# Fitting a helical minibinder to a mixed surface

How does a small protein cover exposed hydrocarbon while satisfying the charged groups beside it? This site on a bacterial putative restriction endonuclease domain-containing protein poses that problem, with leucines, valines and an isoleucine lying among glutamates, a lysine and an arginine. All the structures here are modeled, so read every effect on binding as a prediction.

Target sequence: MKTTVAHKEWTEESLMSLPDNGNKYELVKGKLKMNPAGFEHESIGLRLGGALERFVRENKLGIVCGSSAGYWMKSGNFRSPDVSFVGKDRLKGFKRLPKGFLKGAPNLAVEILSPSDTVEELHEKVVEYFDNGSQLVWVVNPEEQIVLVYHSQQPEKLLRKGDNLDGENIVSGFSLPVSDLFTELAF

Starting binder: MEEYLKRAKEAKTLAELWDVLEEVKKVSPETAKKILKNMHYAISFENAQKTFERVLKEVIKEEQ

Backbone model:
């Protein structure tokens, strides 16, 4: 269920002051959106984000964030991908991680579909990520257990069980079996 | 191309549509690029299937 919080103008300060109640916050066309997350959605996000984060940290490639990290788009939209990677070059000159939000899209953005997503909203996100500097986008469809791989606003590749997620030249050397994202209840 | 149109119509999943795409790439990379270029709502099976059918029908007509 989406919840809209009325606010005349949204700034980094006003967004940072919102309650830390586990909701993901996005700003689209001036309206604040709050999305509670489903159990399967969060499990997939943690599996992917965890594997990606460990690899990125061990290889000193940049920073991986979960679903609550936000990114300002040049349109004025504020987006929070389910998993994101920001390359080390974007963080040059910082002596610590920024406390606030970043301008521009992450180098890799991951969207994990939920029942509340429309195809139109997803398409708009993907277009906007590439317009704002993303080089790779993964769209995970839990229902079909596939991943669509984007290098632009149209996908180029579909991955399924038996295939690997590949970080390409964005997260160099990263590989993760697609099957690892989708937990079987075998316990 | 008519074989691929039949397979696209019979597909039940995005993965099956992508199987058709990969085979189309082998015989006509240009046709495969046309399909992808028009694939705006690719996560929707129905929209993807309609795009495959439309583009393949256009190519078949152009070849006749």

Residues numbered above 100 belong to the target, and lower numbers to the 64-residue binder. Each variant is made from the baseline, the best design so far, and compared with it.

## Helix 2 and the target's strands

What happens with W18L in helix 2 and K37L in helix 3? Predicted affinity decreases sharply, and no reliable pose emerges. Trp18 lies against Leu148, Pro155, Lys157 and Leu158, whereas Lys37 only grazes Gln154. Leucine probably cannot cover as much surface as the indole ring, though the two swaps are not separated.

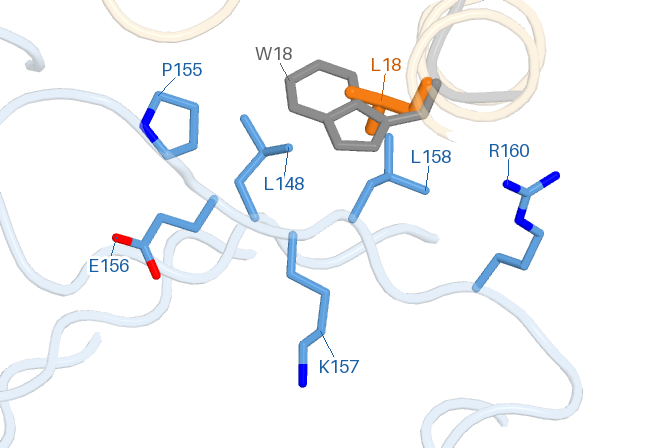
W18L overlaid on the earlier pose near Leu148, Pro155 and Leu158, with the old side chain gray, the new one orange and target residues blue. Here and below, any dashes link polar atoms that lie close in one sampled model; some don't hold up in repeat predictions, and the text doesn't count them.

How do L14A, A15E, K37G and Y41I fare together? The calculation strongly disfavors them. Ala14 gives up leucine's packing on Glu144 and Ile146, and Ile41 keeps only a trace of tyrosine's contact with the target helix. Glu15 pairs with Arg160, but the pose shifts and Trp18 leaves Leu148 and Pro155.

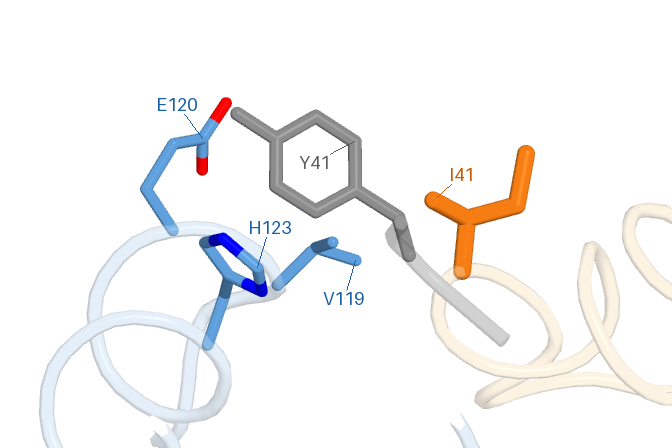
Y41I beside Val119, Glu120 and His123.

What about A15E with K37H? Predicted affinity decreases. Glu15 again forms a salt bridge with Arg160, and His37 brushes Gln154 as lysine does. Leu14, however, loses its backbone hydrogen bond to Glu144, which may outweigh the new charge pair.

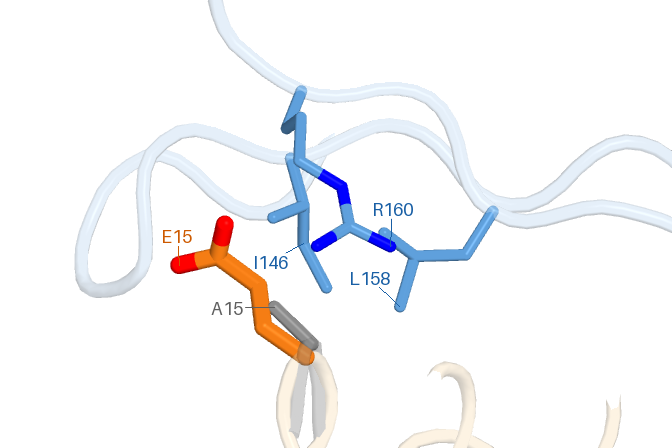
A15E near Ile146, Leu158 and Arg160.

## The binder's loop and its surroundings

How does the binder respond to K25Y in helix 2 and A42P in the loop after helix 3? This variant is strongly disfavored by the calculation. Ala42 rests on Pro155, but Pro42 meets Val119 and Glu120 instead, while Tyr25 makes no lasting contact. Despite new bonds to Arg160 and Gln154, Tyr41 loses Val119 and Trp18 loses Leu148, suggesting a poorer seating.

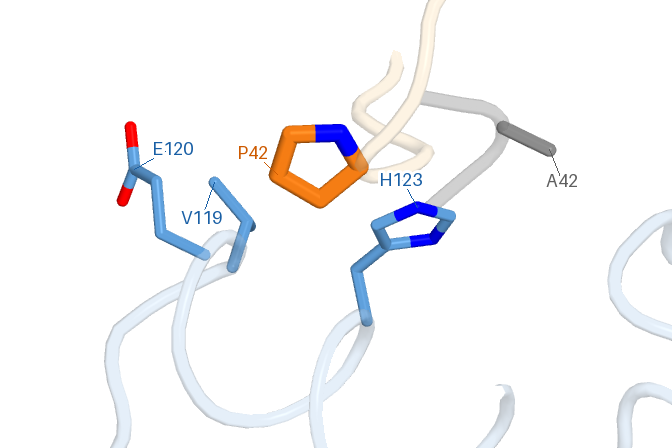
A42P near Val119, Glu120 and His123, with the old binder overlaid on the new pose.

What comes of A15N, K25E, K37R and Y41K? Predicted affinity falls steeply. Asn15, Arg37 and Lys41 all make hydrogen bonds, but Lys41 abandons tyrosine's packing on Val119 and Glu120, and Trp18 loses Leu148 and Pro155. Polar contacts, which compete with water, seem a poor exchange for that burial.

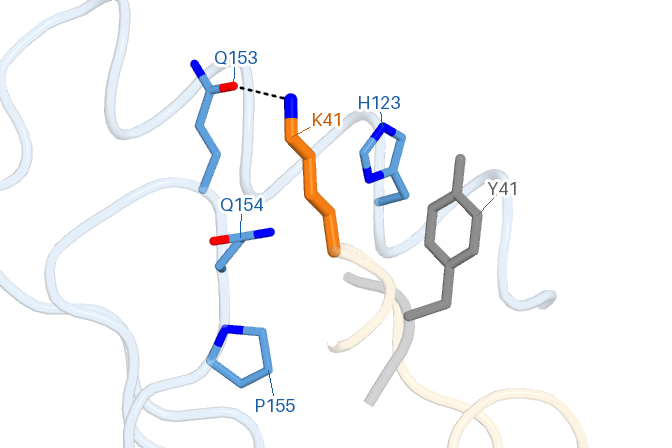
Y41K near His123, Gln153 and Gln154, with the old binder overlaid on the new pose.

And L36Q in helix 3 with A42K? The calculation disfavors the pair by a wide margin. Gln36 remains peripheral, while Lys42, like proline, moves from Pro155 to Val119 and Glu120. Tyr41 loses both of those partners and Trp18 loses Leu148. Position 42 may have little room for more than alanine.

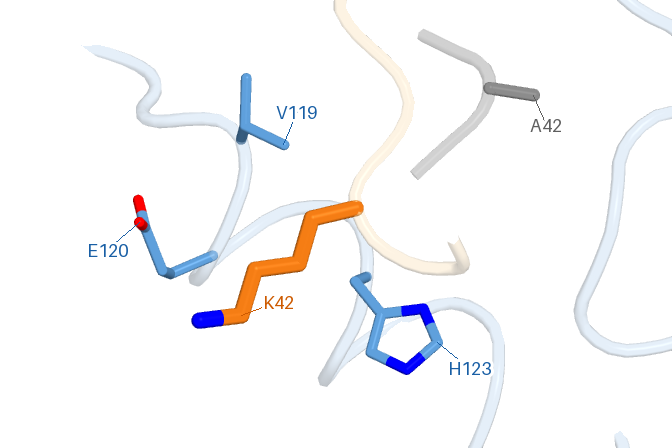
A42K near Val119, Glu120 and His123, with the old binder overlaid on the new pose.

Back at the start of helix 2, what do L14K and A15V do? They bring a large decrease in predicted affinity. Lys14 gains a salt bridge to Glu144 but surrenders leucine's packing and backbone hydrogen bond. Val15 leans on Arg160, and both Trp18 and Ile43 lose Leu148. Again, charge pairing appears not to repay lost nonpolar contact.

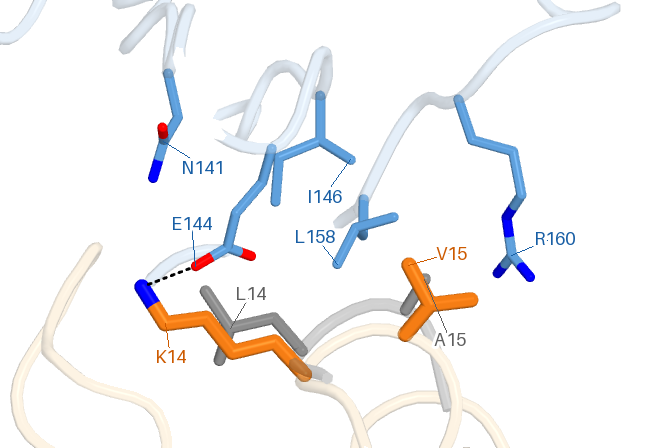
L14K and A15V near Glu144, Ile146 and Arg160.

How do two loop swaps, T13V and H40F, compare with the baseline? They are disfavored by the calculation. Val13, like threonine, hardly reaches Glu144. Phe40 settles on Pro155 and loses histidine's backbone hydrogen bond to His123. Ala42 loses Pro155, Tyr41 loses Glu120 and Ile43 loses Leu122, so the new ring may be displacing the loop.

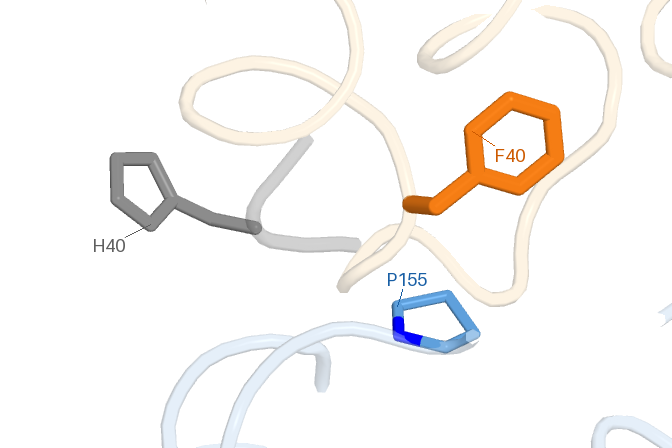
H40F beside Pro155, with the old binder overlaid on the new pose.

What follows from K25E with the loop swap M39L? Predicted affinity increases, and this becomes the baseline. Neither new side chain makes much contact. Elsewhere, Ile43 loses Leu148, but Arg160 gains a salt bridge from Glu22 and a backbone hydrogen bond from Ala15. Removing Lys25 may free nearby Glu22, although that bridge also appears in the disfavored variants lacking Lys25, so it is not sufficient.

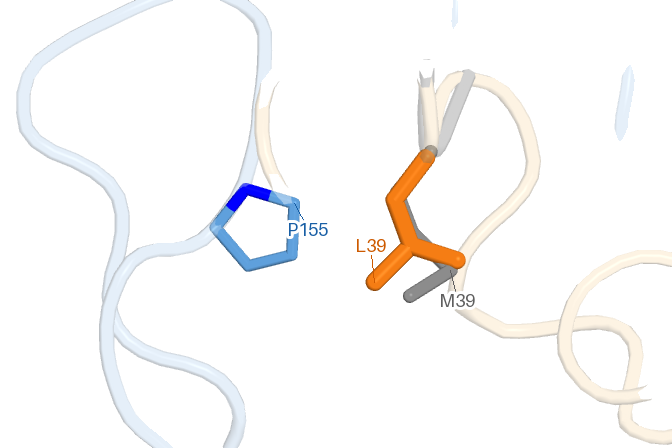
M39L beside Pro155.

What about I43T in the loop and F52V in helix 4? The calculation favors them, and both are carried forward. The smaller, more polar Thr43 retains isoleucine's packing on Leu113 and Leu122 but lets go of Val119. Position 52 has no steady contact before or after, so the contacts leave this gain unexplained.

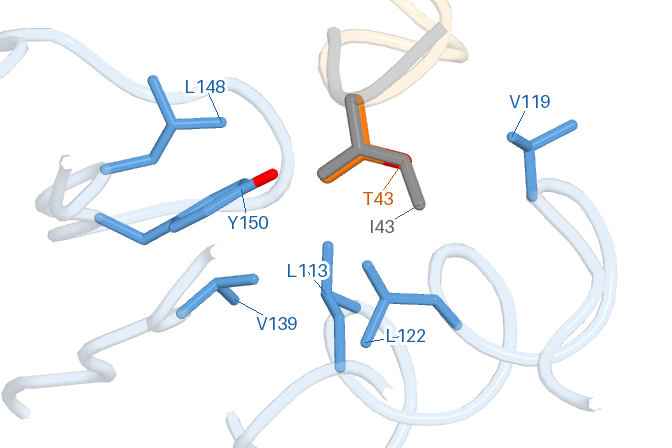
I43T among Leu113, Val119, Leu122 and Leu148.

## The flanking helices

How does the binder take A15L, L36M, L39I and Y41W? Predicted affinity decreases greatly, with no dependable pose. Tryptophan might be too bulky for Tyr41's place against Val119, Glu120 and His123, but any of the four swaps could contribute.

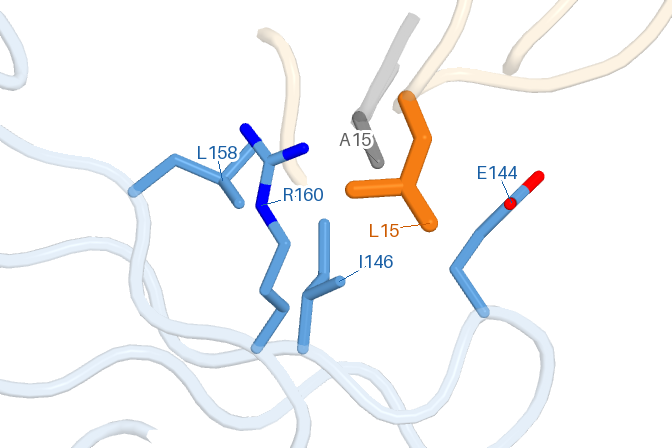
A15L near Glu144, Ile146 and Arg160.

What if L36M comes with F45P, N47Y and A48V in helix 4? This variant is favored by the calculation and becomes the baseline. Met36 packs on Glu156, while Tyr47, unlike asparagine, reaches Val119, which Ser44 releases. His40 gains packing on His123, Pro45 just grazes Glu144, and Val48 makes no steady contact. Broader coverage plausibly helps, though no single swap can take the credit.

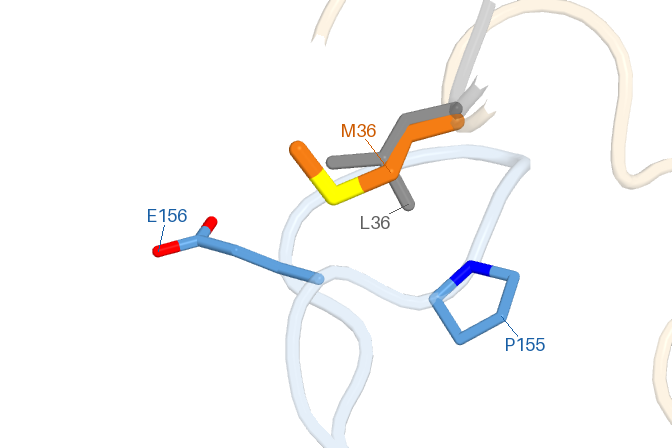
L36M beside Pro155 and Glu156.

What is the effect of L14F with M36H? Predicted affinity drops sharply. Phe14 still packs on Glu144 and Ile146, and His36 keeps Glu156 while adding a hydrogen bond to Pro155's backbone. Yet positions 14 and 15 both lose their backbone hydrogen bonds to Glu144, perhaps because the larger ring holds the helix end away.

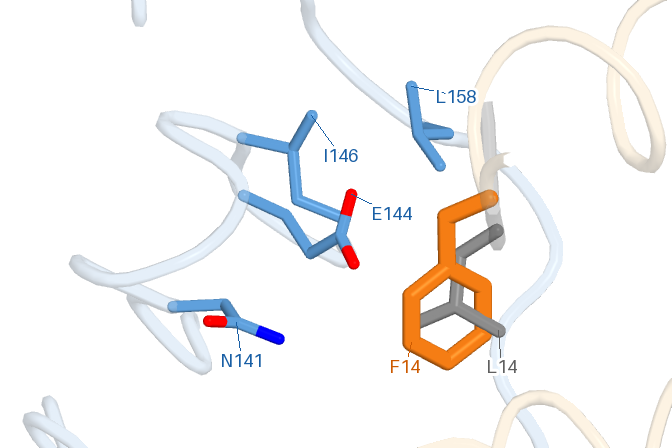
L14F near Asn141, Glu144 and Ile146.

## Around Arg160 and His123

How do A15R and D19Y fare in helix 2? The calculation strongly disfavors them and finds no trustworthy pose. They remove Asp19's salt bridge to Arg160 and add a positive charge near that arginine, so lost attraction and added repulsion are both plausible causes.

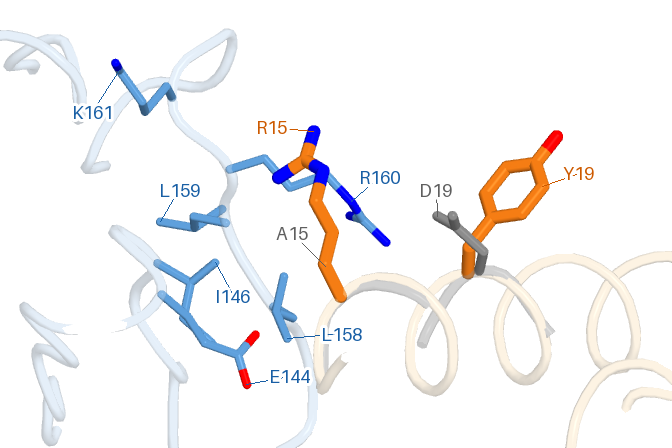
A15R and D19Y overlaid on the earlier pose near Glu144 and Arg160.

What happens in the loop with H40K and Y41N? Predicted affinity decreases steeply, and the pose is uncertain. In the baseline, His40 packs and hydrogen-bonds with His123 and Gln154, while Tyr41 covers the target helix. A flexible lysine and a short, polar asparagine probably cannot replace those two rings.

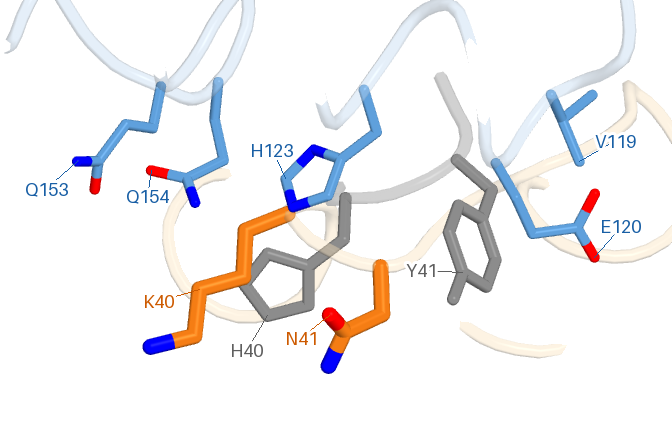
H40K and Y41N overlaid on the earlier pose near Val119, His123 and Gln154.

And leucine at two positions, A15L and Y41L? Predicted affinity is essentially unchanged, and the baseline stays. Leu41 keeps tyrosine's partners Val119, Glu120 and His123, suggesting that an aromatic ring is not essential here. Leu15 trades a backbone hydrogen bond to Arg160 for packing and keeps its bond to Glu144. A15L alone is therefore unlikely to explain the earlier result with Y41W.

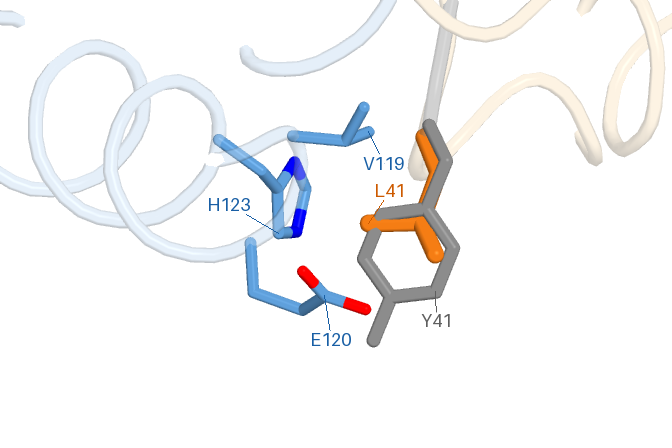
Y41L beside Val119, Glu120 and His123.

What do L14M, D19E, L39Q and A42L do together? They are heavily disfavored by the calculation, with no credible pose. The swaps alter residues that meet Ile146, Arg160 and Pro155 all at once. Leu42 fits the suspicion that this position is cramped, but the cause cannot be assigned.

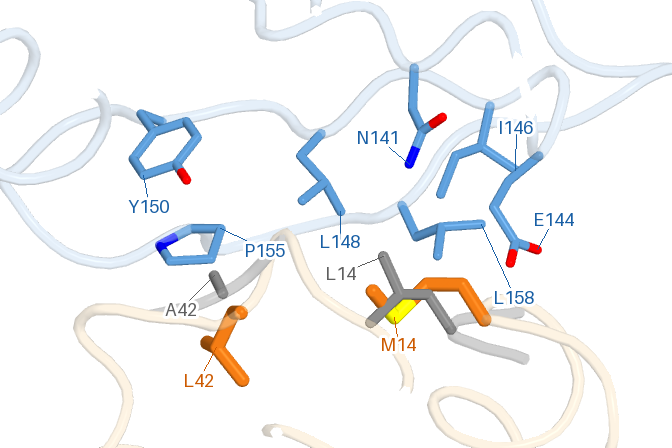
L14M and A42L near Glu144, Ile146 and Pro155.

How about D19E, E22L, M36I and L39Y? Predicted affinity falls far below the baseline's, again without a reliable pose. Leu22 cannot form glutamate's salt bridge to Arg160, and Glu19 lengthens the other acidic partner. Disturbing both may be costly, though the swaps at 36 and 39 could also matter.

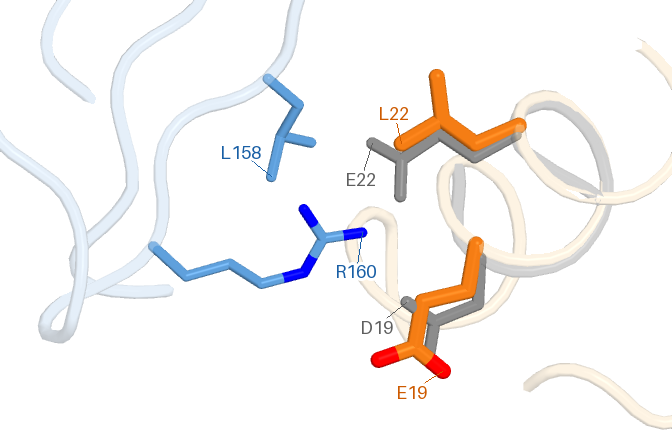
E22L and D19E overlaid on the earlier pose near Leu158 and Arg160.

## The interface as a whole

The best design carries K25E, L36M, M39L, I43T, F45P, N47Y, A48V and F52V. Its modeled interface is confident, and its predicted affinity is far above that of the start.

Final binder: MEEYLKRAKEAKTLAELWDVLEEVEKVSPETAKKIMKNLHYATSPEYVQKTVERVLKEVIKEEQ

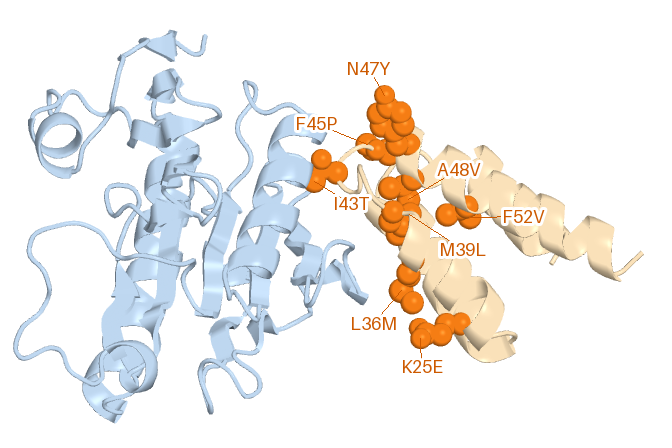
The final complex, with the target pale blue, the binder pale orange and side chains that differ from the start as orange spheres.

What does this target want? Every variant combines swaps, so the preferences are inferences. Along helix 2, the predictions favor a broad ring at 18 over Leu148, Pro155 and Leu158, and leucine at 14 against Ile146. They also favor backbone hydrogen bonds from 14 and 15 to Glu144, and acidic Asp19 and Glu22 facing Arg160.

In the loop, they favor His40 by His123 and Gln154, tyrosine or leucine at 41 across the target helix, small Ala42 on Pro155, and Thr43 against Leu113 and Leu122. Met36 on Glu156 and Tyr47 on Val119 extend the edges.

The calculations argue against shrinking Trp18, enlarging Ala42, putting polar side chains at 41, or stripping Arg160 of its acidic partners. Above all, they disfavor new salt bridges and hydrogen bonds that come at the cost of established packing or the backbone bonds to Glu144.